A binder for this site on the DUF5678 domain-containing protein from the Patescibacteria group had to meet several kinds of chemistry at once. The target's helices mixed hydrophobic side chains with charges of both signs, while an adjoining loop presented backbone groups that could trade water for a protein partner. The binder was an antibody Fv. Every structure here was modeled, and every verdict on binding was a prediction drawn from those models rather than a measurement.

Target: MTKYKKYFQEMRGANQEAFKQFRKIHDLFATDRVRYQDDFNREGQKIMEIIQEWEKRLCSRMEGGKNSVYSANLSEKFRNEIRSEFPKIDLVGVRLTFAA

Starting Fv: VH: QVQLVQSGAEVKKPGSSVKVSCKASGYTFMEGSTSWVRQAPGQGLEYLGYIAYHDGQTNYNEKFKGRVTITADKSTSTAYMELSSLRSEDTAVYYCARPSGFSWFANDIAVWGQGTMVTVSS VL: DVVMTQSPLSLPVTLGQPASISCRSSQSLVNSNGNTMLNWFQQRPGQSPRRLIYKLSNRDSGVPDRFSGSGSGTDFTLKISRVEAEDVGVYYCMQNLYLNPTFGQGTKLEIK

Computed backbone of the complex, before any changes:
């Protein structure tokens, strides 16, 4: 198991209820974006705050708080793990227009 | 540091199609999205759409209604924009753009390619 | 689509003086997280656009602190505290709250 995969599992384990709730609304959002966008963005914002805090810690731990090529690559792999679980996460905070 | 390098200028006839490429270089080829924006001579900026790399999801500006197709090849870190049924008003510089390295928004625009001039004339 | 309206469209400025560019949106740009999804870009003559400001007031990396963004949910301002020669170009606001981003018409800044 890689460092970034282990780190992702640690984050999920420390925040189980938040990720459980987001899984539910994420899957509903994937079926009907307009109907569920408000709930998705609300729950997604909580997840994004957790992710940002853990990503900041990841970069700090690996390079003493300095951004580097190695830290950037691990952050990107961490994000890849998140996106494989939550394909729609890049839409958190985005609104869909009504009658497109 | 991400750089976006686009294919060269093209001259096209009305009714034909054009396909512009945008190759990303740097450490973050495997994630995010690529957006396409155009600018007619002396005019403002107009959004065309994006593709998200991880699942291939696209979103298109309704104005272009089936004329624009955005694709990507993750193995070469290259996005493509194809515009069909070209008209003279499609003459523009076409830009690709991506989010910054830590942005999560699929439609975010931070880093721009150098632009590709597409001229449509008879 | 959200209509973004800039004023003025042409802005001649004396070197060293402040400049102010207005942008208005047809709808609120505040998302469910409380972020205002308004961005500013600079396009120097013959160049690609460059992002200056994101999420209303955050300067992008490498952008001088003489550039600042502010505003409300529908009214936004880009300020340059002291215009320099390199600031010549066209400035665009853009919203990315909605899935289809939209740009203002542009404001051409030029030195008198």
């Amino acid at each position: 198991m890689t460092k970034y995969k282990k780190y992702f599992q640690e984050m999920r384990g420390a925040n189980q209820e938040a990720f459980k709730q987001f899984r539910k609304i994420h899957d509903l959002f994937a079926t009907d974006r307009v109907r569920y966008q408000d709930d998705f963005n609300r729950e997604g914002q909580k997840i994004m705050e957790i992710i940002q805090e853990w990503e900041k810690r990841l970069c700090s731990r690996m390079e003493g708080g300095k951004n580097s090529v190695y830290s950037a690559n691990l952050s990107e792999k961490f994000r890849n793990e998140i996106r494989s679980e939550f394909p729609k996460i890049d839409l958190v905070g985005v609104r869909l227009t009504f009658a497109a | 540091q991400v750089q976006l390098v686009q294919s060269g200028a093209e001259v096209k006839k009305p009714g034909s199609s054009v396909k512009v490429s945008c190759k990303a270089s740097g450490y973050t080829f495997m994630e995010g999205s690529t957006s396409w924006v155009r600018q007619a001579p002396g005019q403002g900026l107009e959004y065309l759409g994006y593709i998200a790399y991880h699942d291939g999801q696209t979103n298109y500006n309704e104005k272009f209604k089936g004329r624009v197709t955005i694709t990507a090849d993750k193995s070469t870190s290259t996005a493509y924009m194809e515009l069909s049924s070209l008209r003279s008003e499609d003459t523009a510089v076409y830009y690709c753009a991506r989010p910054s390295g830590f942005s999560w928004f699929a439609n975010d625009i931070a880093v721009w390619g150098q632009g590709t001039m597409v001229t449509v004339s008879s | 689509d959200v209509v973004m309206t800039q004023s003025p469209l042409s802005l001649p400025v004396t070197l060293g003086q402040p400049a102010s560019i207005s942008c208005r949106s047809s709808q609120s740009l505040v998302n469910s997280n409380g972020n205002t999804m308004l961005n500013w870009f600079q396009q120097r003559p013959g160049q690609s656009p460059r992002r200056l400001i994101y999420k209303l007031s955050n300067r992008d990396s490498g952008v001088p602190d003489r550039f600042s963004g502010s505003g409300s949910g529908t009214d936004f301002t880009l300020k340059i505290s002291r215009v320099e020669a390199e600031d010549v170009g066209v400035y665009y606001c853009m919203q990315n709250l909605y899935l289809n981003p939209t740009f203002g018409q542009g404001t051409k800044l030029e030195i008198k």

Numbering ran sequentially along each chain. In the starting design, the first baseline, heavy-chain W104 lay against target M48, I51, R79, I82, R83 and I89. Heavy-chain A106 paired backbone to backbone with target D90, as light-chain L97 and L99 did with target R95.

The first round, light-chain N31L, was computed to give far weaker binding. The asparagine had only grazed target G93, and the leucine variant yielded no reliable model of the complex. A pure hydrocarbon may have suited this stretch of backbone poorly, but so slight a contact did not explain so large a loss. The baseline stood.

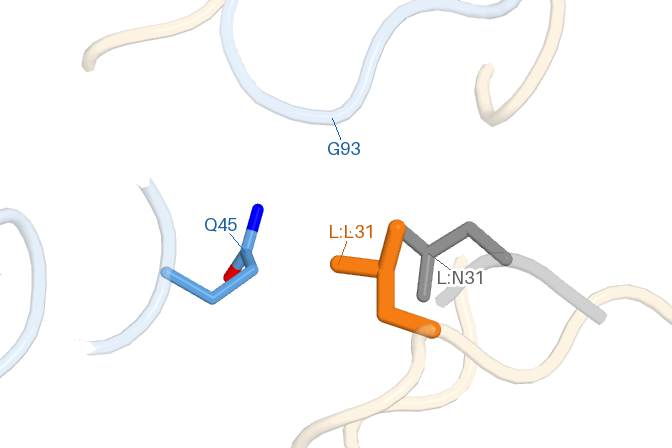
Light-chain N31L is shown with the old side chain in gray, the new one in orange, and target Q45 and G93 in blue. The close-ups each come from a single predicted structure, whose polar contacts are dashed; some don't hold up in repeat predictions, and the text doesn't count them.

Heavy-chain F105Y was expected to raise affinity, and it became the baseline. In CDR-H3, the phenylalanine had skimmed target D90, V92, G93 and V94, whereas tyrosine settled against G93 and V94. Light-chain N31 also gained a hydrogen bond to the G93 backbone. The more polar ring probably fitted this loop better, outweighing the loss of the heavy-chain E31 salt bridge and W104 packing with target R83.

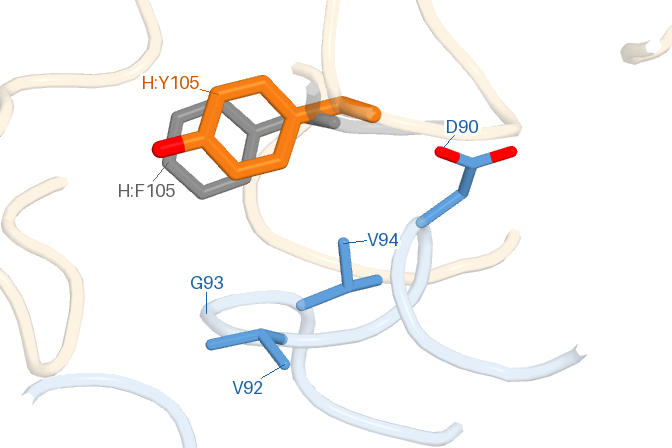
Heavy-chain F105Y is shown with target D90, V92, G93 and V94.

Once heavy-chain Q57D+G101R was in place, the Fv was predicted to bind more tightly. In CDR-H2, a glutamine that had brushed target K88 gave way to an aspartate forming salt bridges with target R33 and K88. In CDR-H3, arginine reached where glycine could not, touching target A72, hydrogen-bonding to N73 and pairing with E76. Complementary charge was a plausible cause, though neither mutation was tested alone. Both were carried forward.

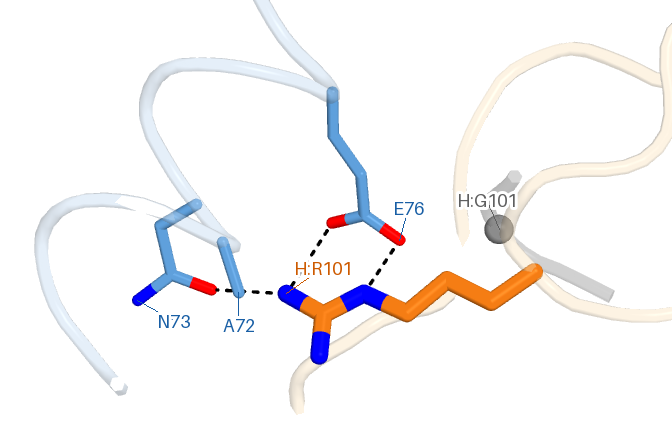
Heavy-chain G101R is shown with target A72, N73 and E76.

Weaker binding was computed for heavy-chain D57G+W104F, and the pair was dropped. Glycine gave up the salt bridges to target R33 and K88, while phenylalanine, smaller than tryptophan, kept most of the helical contacts but no longer reached target I82. Lost charge pairing, poorer filling or both could have been responsible.

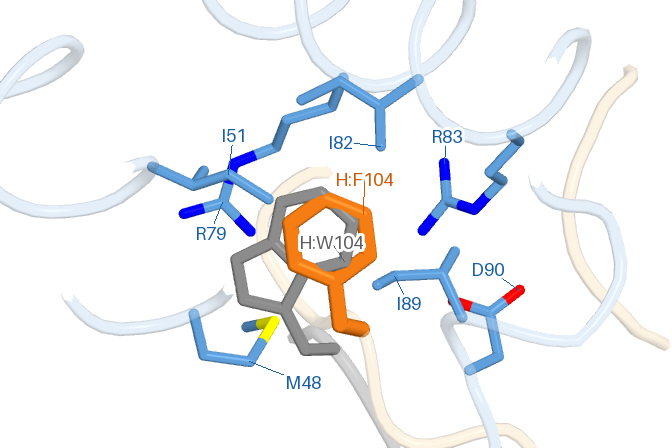
Heavy-chain W104F is shown with target M48, I51, R79, I82, R83 and I89.

Heavy-chain Y105R+A106I was expected to increase affinity, and both mutations entered the baseline. The tyrosine had by then only glancing contacts with the target loop, whereas arginine hydrogen-bonded to the G93 backbone and lay against V94. Isoleucine kept alanine's backbone bond to target D90 and extended the packing to L91. A flexible hydrogen-bond donor beside a larger aliphatic group appeared to suit this loop, although their shares could not be separated.

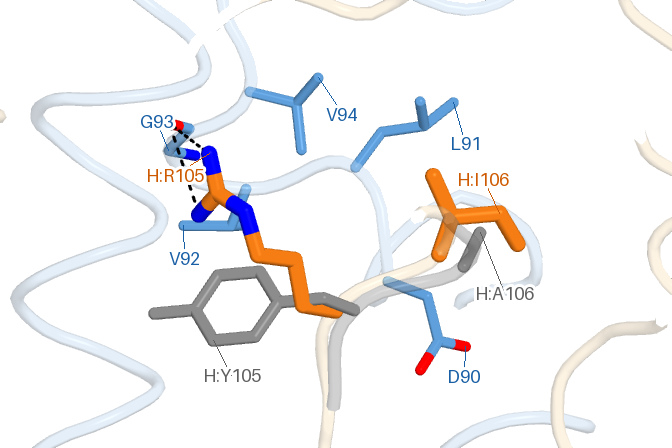
Heavy-chain Y105R+A106I is shown with target D90 through V94.

With heavy-chain S103T+I106V, the Fv was predicted to bind much as before, and the baseline was kept. Threonine preserved the backbone bond to target R83, and valine still met target D90 and L91. These conservative exchanges seemed to leave the main-chain pairing of CDR-H3 undisturbed, though light-chain N31 lost its bond to target G93.

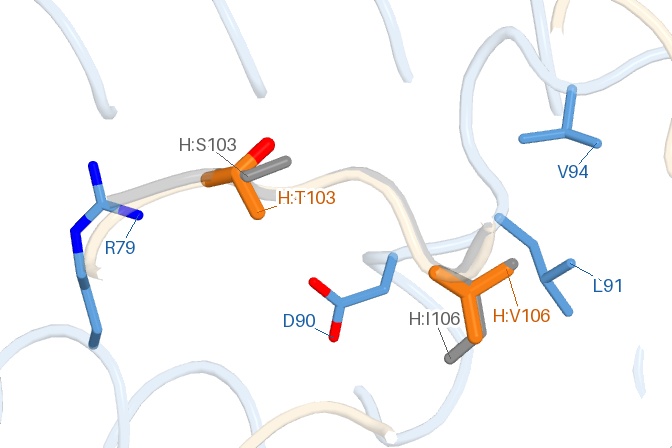
Heavy-chain S103T+I106V is shown with target R79, D90, L91 and V94.

Essentially unaltered binding was computed for light-chain N33L, which was not retained. Leucine in CDR-L1 still rested on target Q45 but could not hydrogen-bond to it as asparagine had, and light-chain N31 again lost its bond to target G93. Such bonds may have offered little advantage over bonds to water.

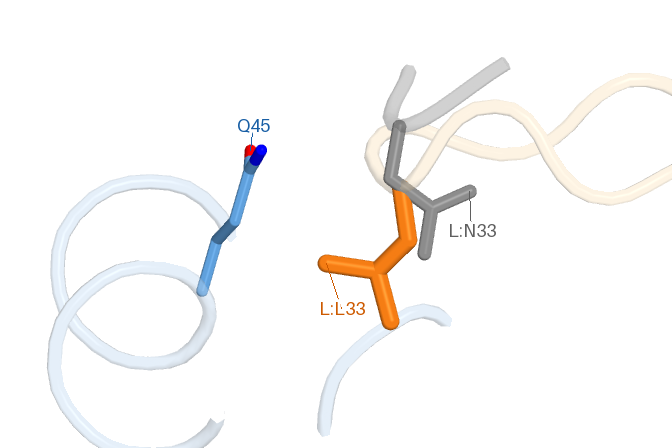
Light-chain N33L is shown with target Q45.

Heavy-chain G32Q + light-chain Y98L was expected to leave affinity about the same, so the baseline held. Glutamine, like glycine before it, scarcely reached target R83. In CDR-L3, leucine took over the tyrosine's packing against target R95, suggesting that this contact needed no aromatic ring.

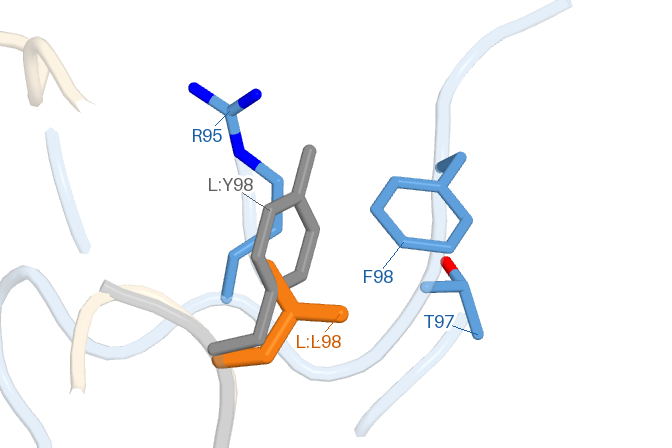
Light-chain Y98L is shown with target R95, T97 and F98.

Once light-chain L97Y was introduced, the modeled Fv bound about as well as the baseline, which stayed. Both residues packed against target R95 and paired with its backbone. A bond between main chains can survive a change of side chain, which probably accounted for the tolerance.

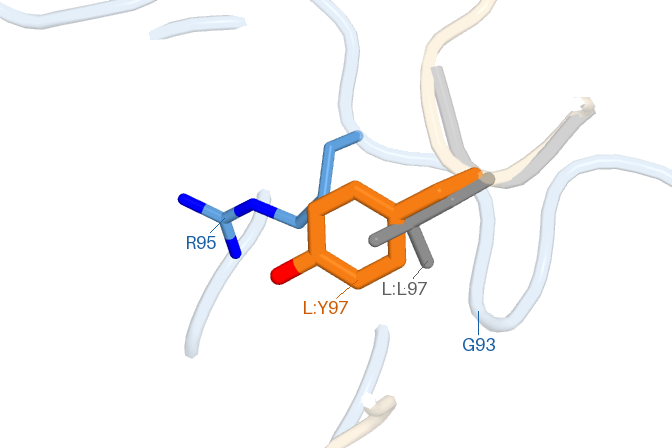
Light-chain L97Y is shown with target G93 and R95.

For light-chain N33Y, computed binding was practically unchanged, and the mutation was set aside. Tyrosine behaved as leucine had, keeping contact with target Q45 while the hydrogen bond to it disappeared, along with that between light-chain N31 and target G93. Extra bulk apparently bought nothing here.

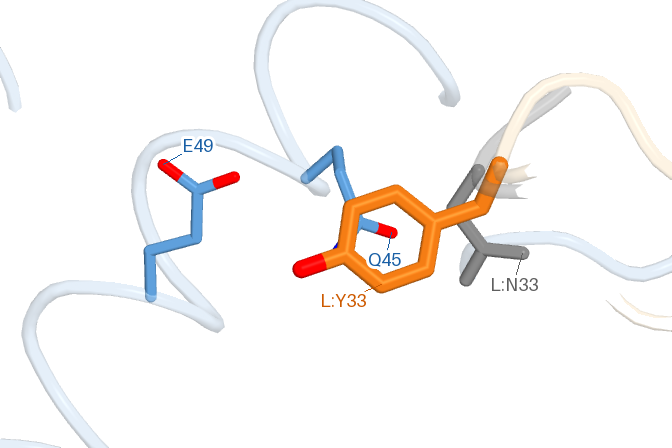
Light-chain N33Y is shown with target Q45 and E49.

Heavy-chain R101H+F102Y was expected to leave affinity roughly intact, and it was not carried forward. Histidine lost the arginine's bonds to target N73 and E76. Tyrosine kept the backbone bond to target R79 but not the phenylalanine's packing on A72 and R79, and the backbone bond of heavy-chain S103 moved from target R83 to R79. The lost side-chain contacts seemed worth less than their appearance suggested.

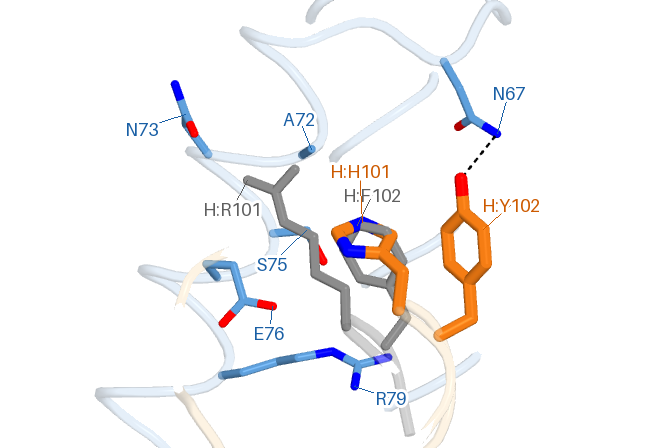
Heavy-chain R101H+F102Y is shown with target A72, N73, E76 and R79.

With heavy-chain I106V alone, the Fv was predicted to bind about as before, and isoleucine stayed. Valine maintained the backbone bond to target D90 and the packing on D90 and L91, so the shorter branched chain appeared sufficient. Heavy-chain R101 lost its bonds to target N73 and E76 without evident cost.

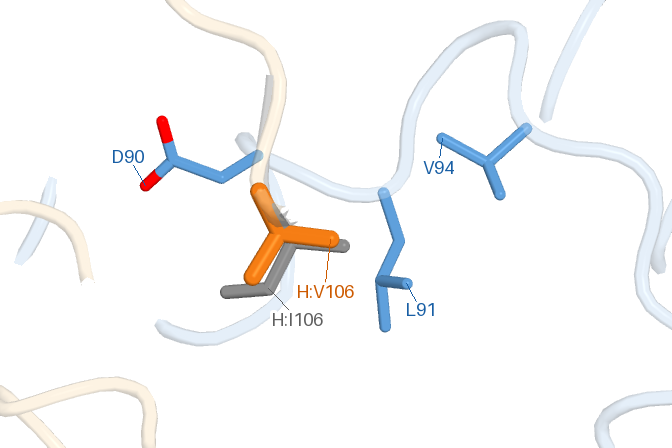
Heavy-chain I106V is shown with target D90, L91 and V94.

Far weaker binding was computed for heavy-chain D55P+D57N, which was rejected. Heavy-chain D55 had lain against target P87 and paired with K88, while heavy-chain D57 had paired with target R33. Neither replacement held a steady contact. The Fv shifted, bringing heavy-chain R101 to target E63 and heavy-chain F102 to target E55. The acidic pair may have fixed the orientation of the complex, although proline could also have distorted CDR-H2.

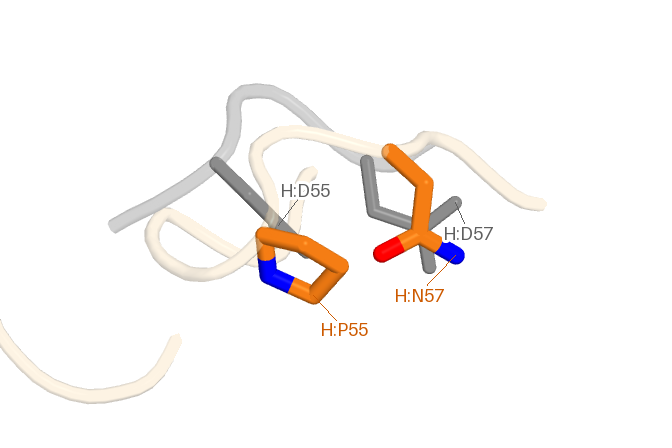
Heavy-chain D55P+D57N is shown with the old binder laid onto the new pose and no target residue near enough to draw.

Heavy-chain Y27R+W104Y was expected to leave affinity little changed, and the baseline remained. In CDR-H1, arginine turned a marginal contact with target E76 into a salt bridge. In CDR-H3, tyrosine kept the tryptophan's packing partners and added a hydrogen bond to target E55. Losses may have offset these gains, since heavy-chain R101 released target N73 and E76 and came near the like charge of R79.

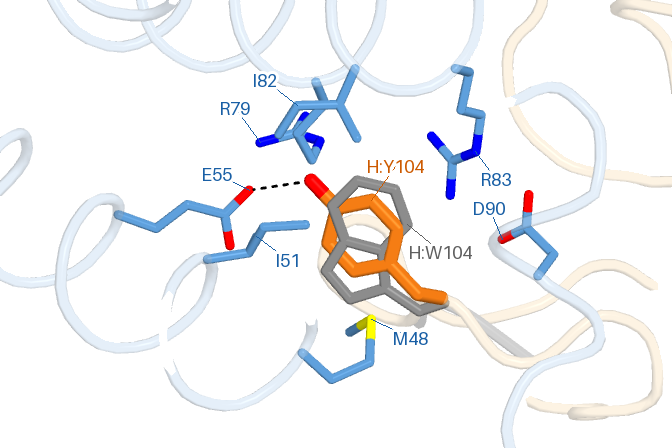
Heavy-chain W104Y is shown with target M48, I51, E55, R79, I82 and R83.

Once heavy-chain E31F+R105S was in place, the Fv was predicted to bind more loosely, and the pair was discarded. Phenylalanine lay against target N80 and R83, relieving the glutamate's repulsion from E76 but forfeiting its salt bridge to R83. Serine lost the arginine's bond to target G93 and hardly reached V94, and light-chain N31 also let go of G93. Either mutation could have caused the decline.

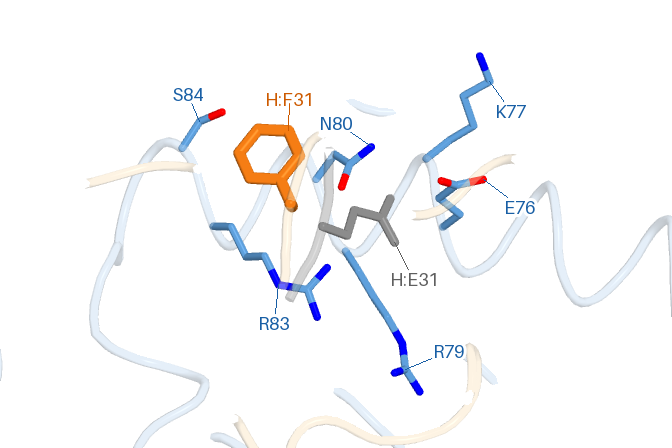
Heavy-chain E31F is shown with target E76, R79, N80 and R83.

Light-chain L97K was computed to leave binding about level, and it was not kept. Lysine reproduced the leucine's packing and backbone bond with target R95 despite sharing that residue's charge, again suggesting that recognition here rested on the main chain.

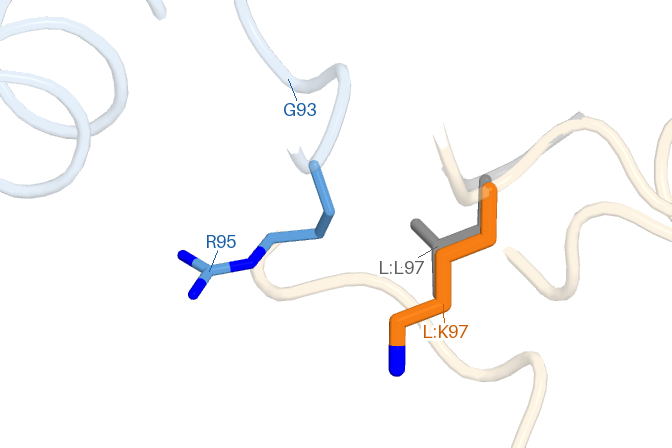
Light-chain L97K is shown with target G93 and R95.

Heavy-chain R101Y + light-chain N31R was expected to leave affinity much the same, and the baseline stood. Tyrosine surrendered the bonds to target N73 and E76 and only brushed R79. The light-chain arginine packed against target G93, where asparagine had hydrogen-bonded. Its polar tip may have made it more acceptable than leucine, though the two were tested in different backgrounds.

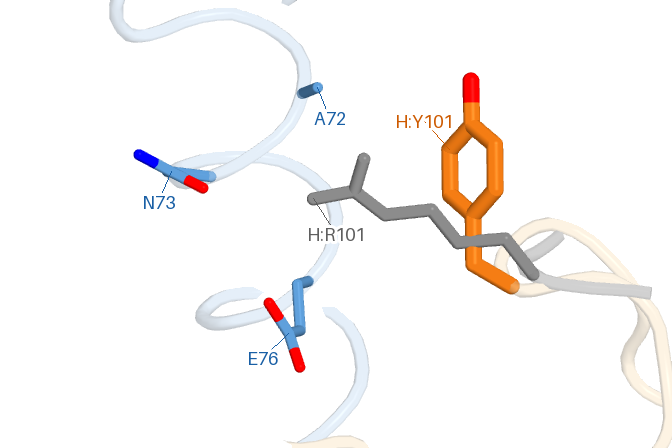
Heavy-chain R101Y is shown with target A72, N73 and E76.

With heavy-chain F102V, the Fv was predicted to bind much as before, and the mutation was left out. Valine lost the ring's packing against target A72 and R79 but kept the backbone bond to R79, so the ring seemed dispensable.

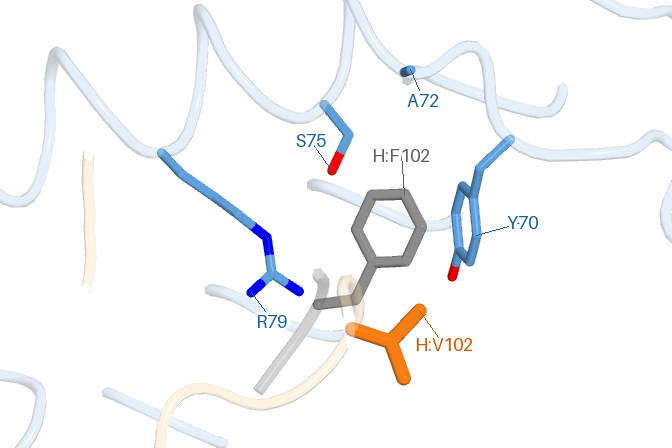
Heavy-chain F102V is shown with target Y70, A72, S75 and R79.

The best design overall carried heavy-chain Q57D+G101R+F105R+A106I and an unchanged light chain. It was predicted to bind far better than the start, through a confidently modeled interface.

Final Fv: VH: QVQLVQSGAEVKKPGSSVKVSCKASGYTFMEGSTSWVRQAPGQGLEYLGYIAYHDGDTNYNEKFKGRVTITADKSTSTAYMELSSLRSEDTAVYYCARPSRFSWRINDIAVWGQGTMVTVSS VL: DVVMTQSPLSLPVTLGQPASISCRSSQSLVNSNGNTMLNWFQQRPGQSPRRLIYKLSNRDSGVPDRFSGSGSGTDFTLKISRVEAEDVGVYYCMQNLYLNPTFGQGTKLEIK

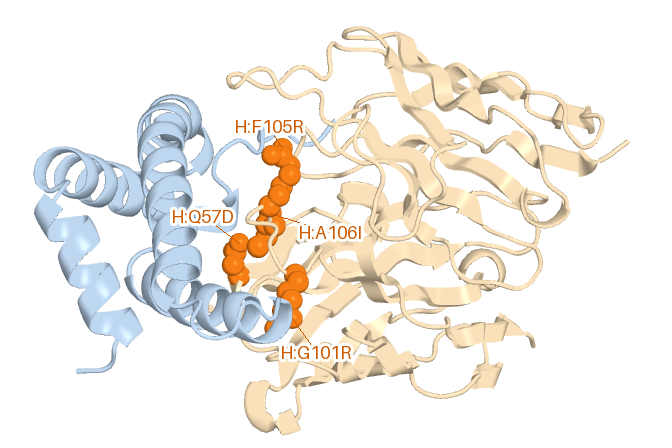
The final complex is shown with the target in pale blue, the binder in pale orange, and side chains that differ from the start as orange spheres.

The predictions favored a binder that engaged the helices and the loop together. On the heavy chain, this meant acidic residues at 55 and 57 facing target K88 and R33, and a large aromatic at 104, tryptophan or perhaps tyrosine, against target M48, I51 and I82. It also meant a long hydrogen-bond donor at 105 beside target G93 and V94, and isoleucine or valine at 106 against target D90 and L91. On the light chain, they favored a polar residue at 31 and backbone pairing from 97 and 99 to target R95. Side chains were more freely exchanged at heavy-chain 101 and 102 and light-chain 33, 97 and 98. The changes to avoid were leucine at light-chain 31 and, on the evidence of paired mutations only, removing the CDR-H2 acids, shrinking heavy-chain 104 to phenylalanine, or combining phenylalanine at heavy-chain 31 with serine at 105.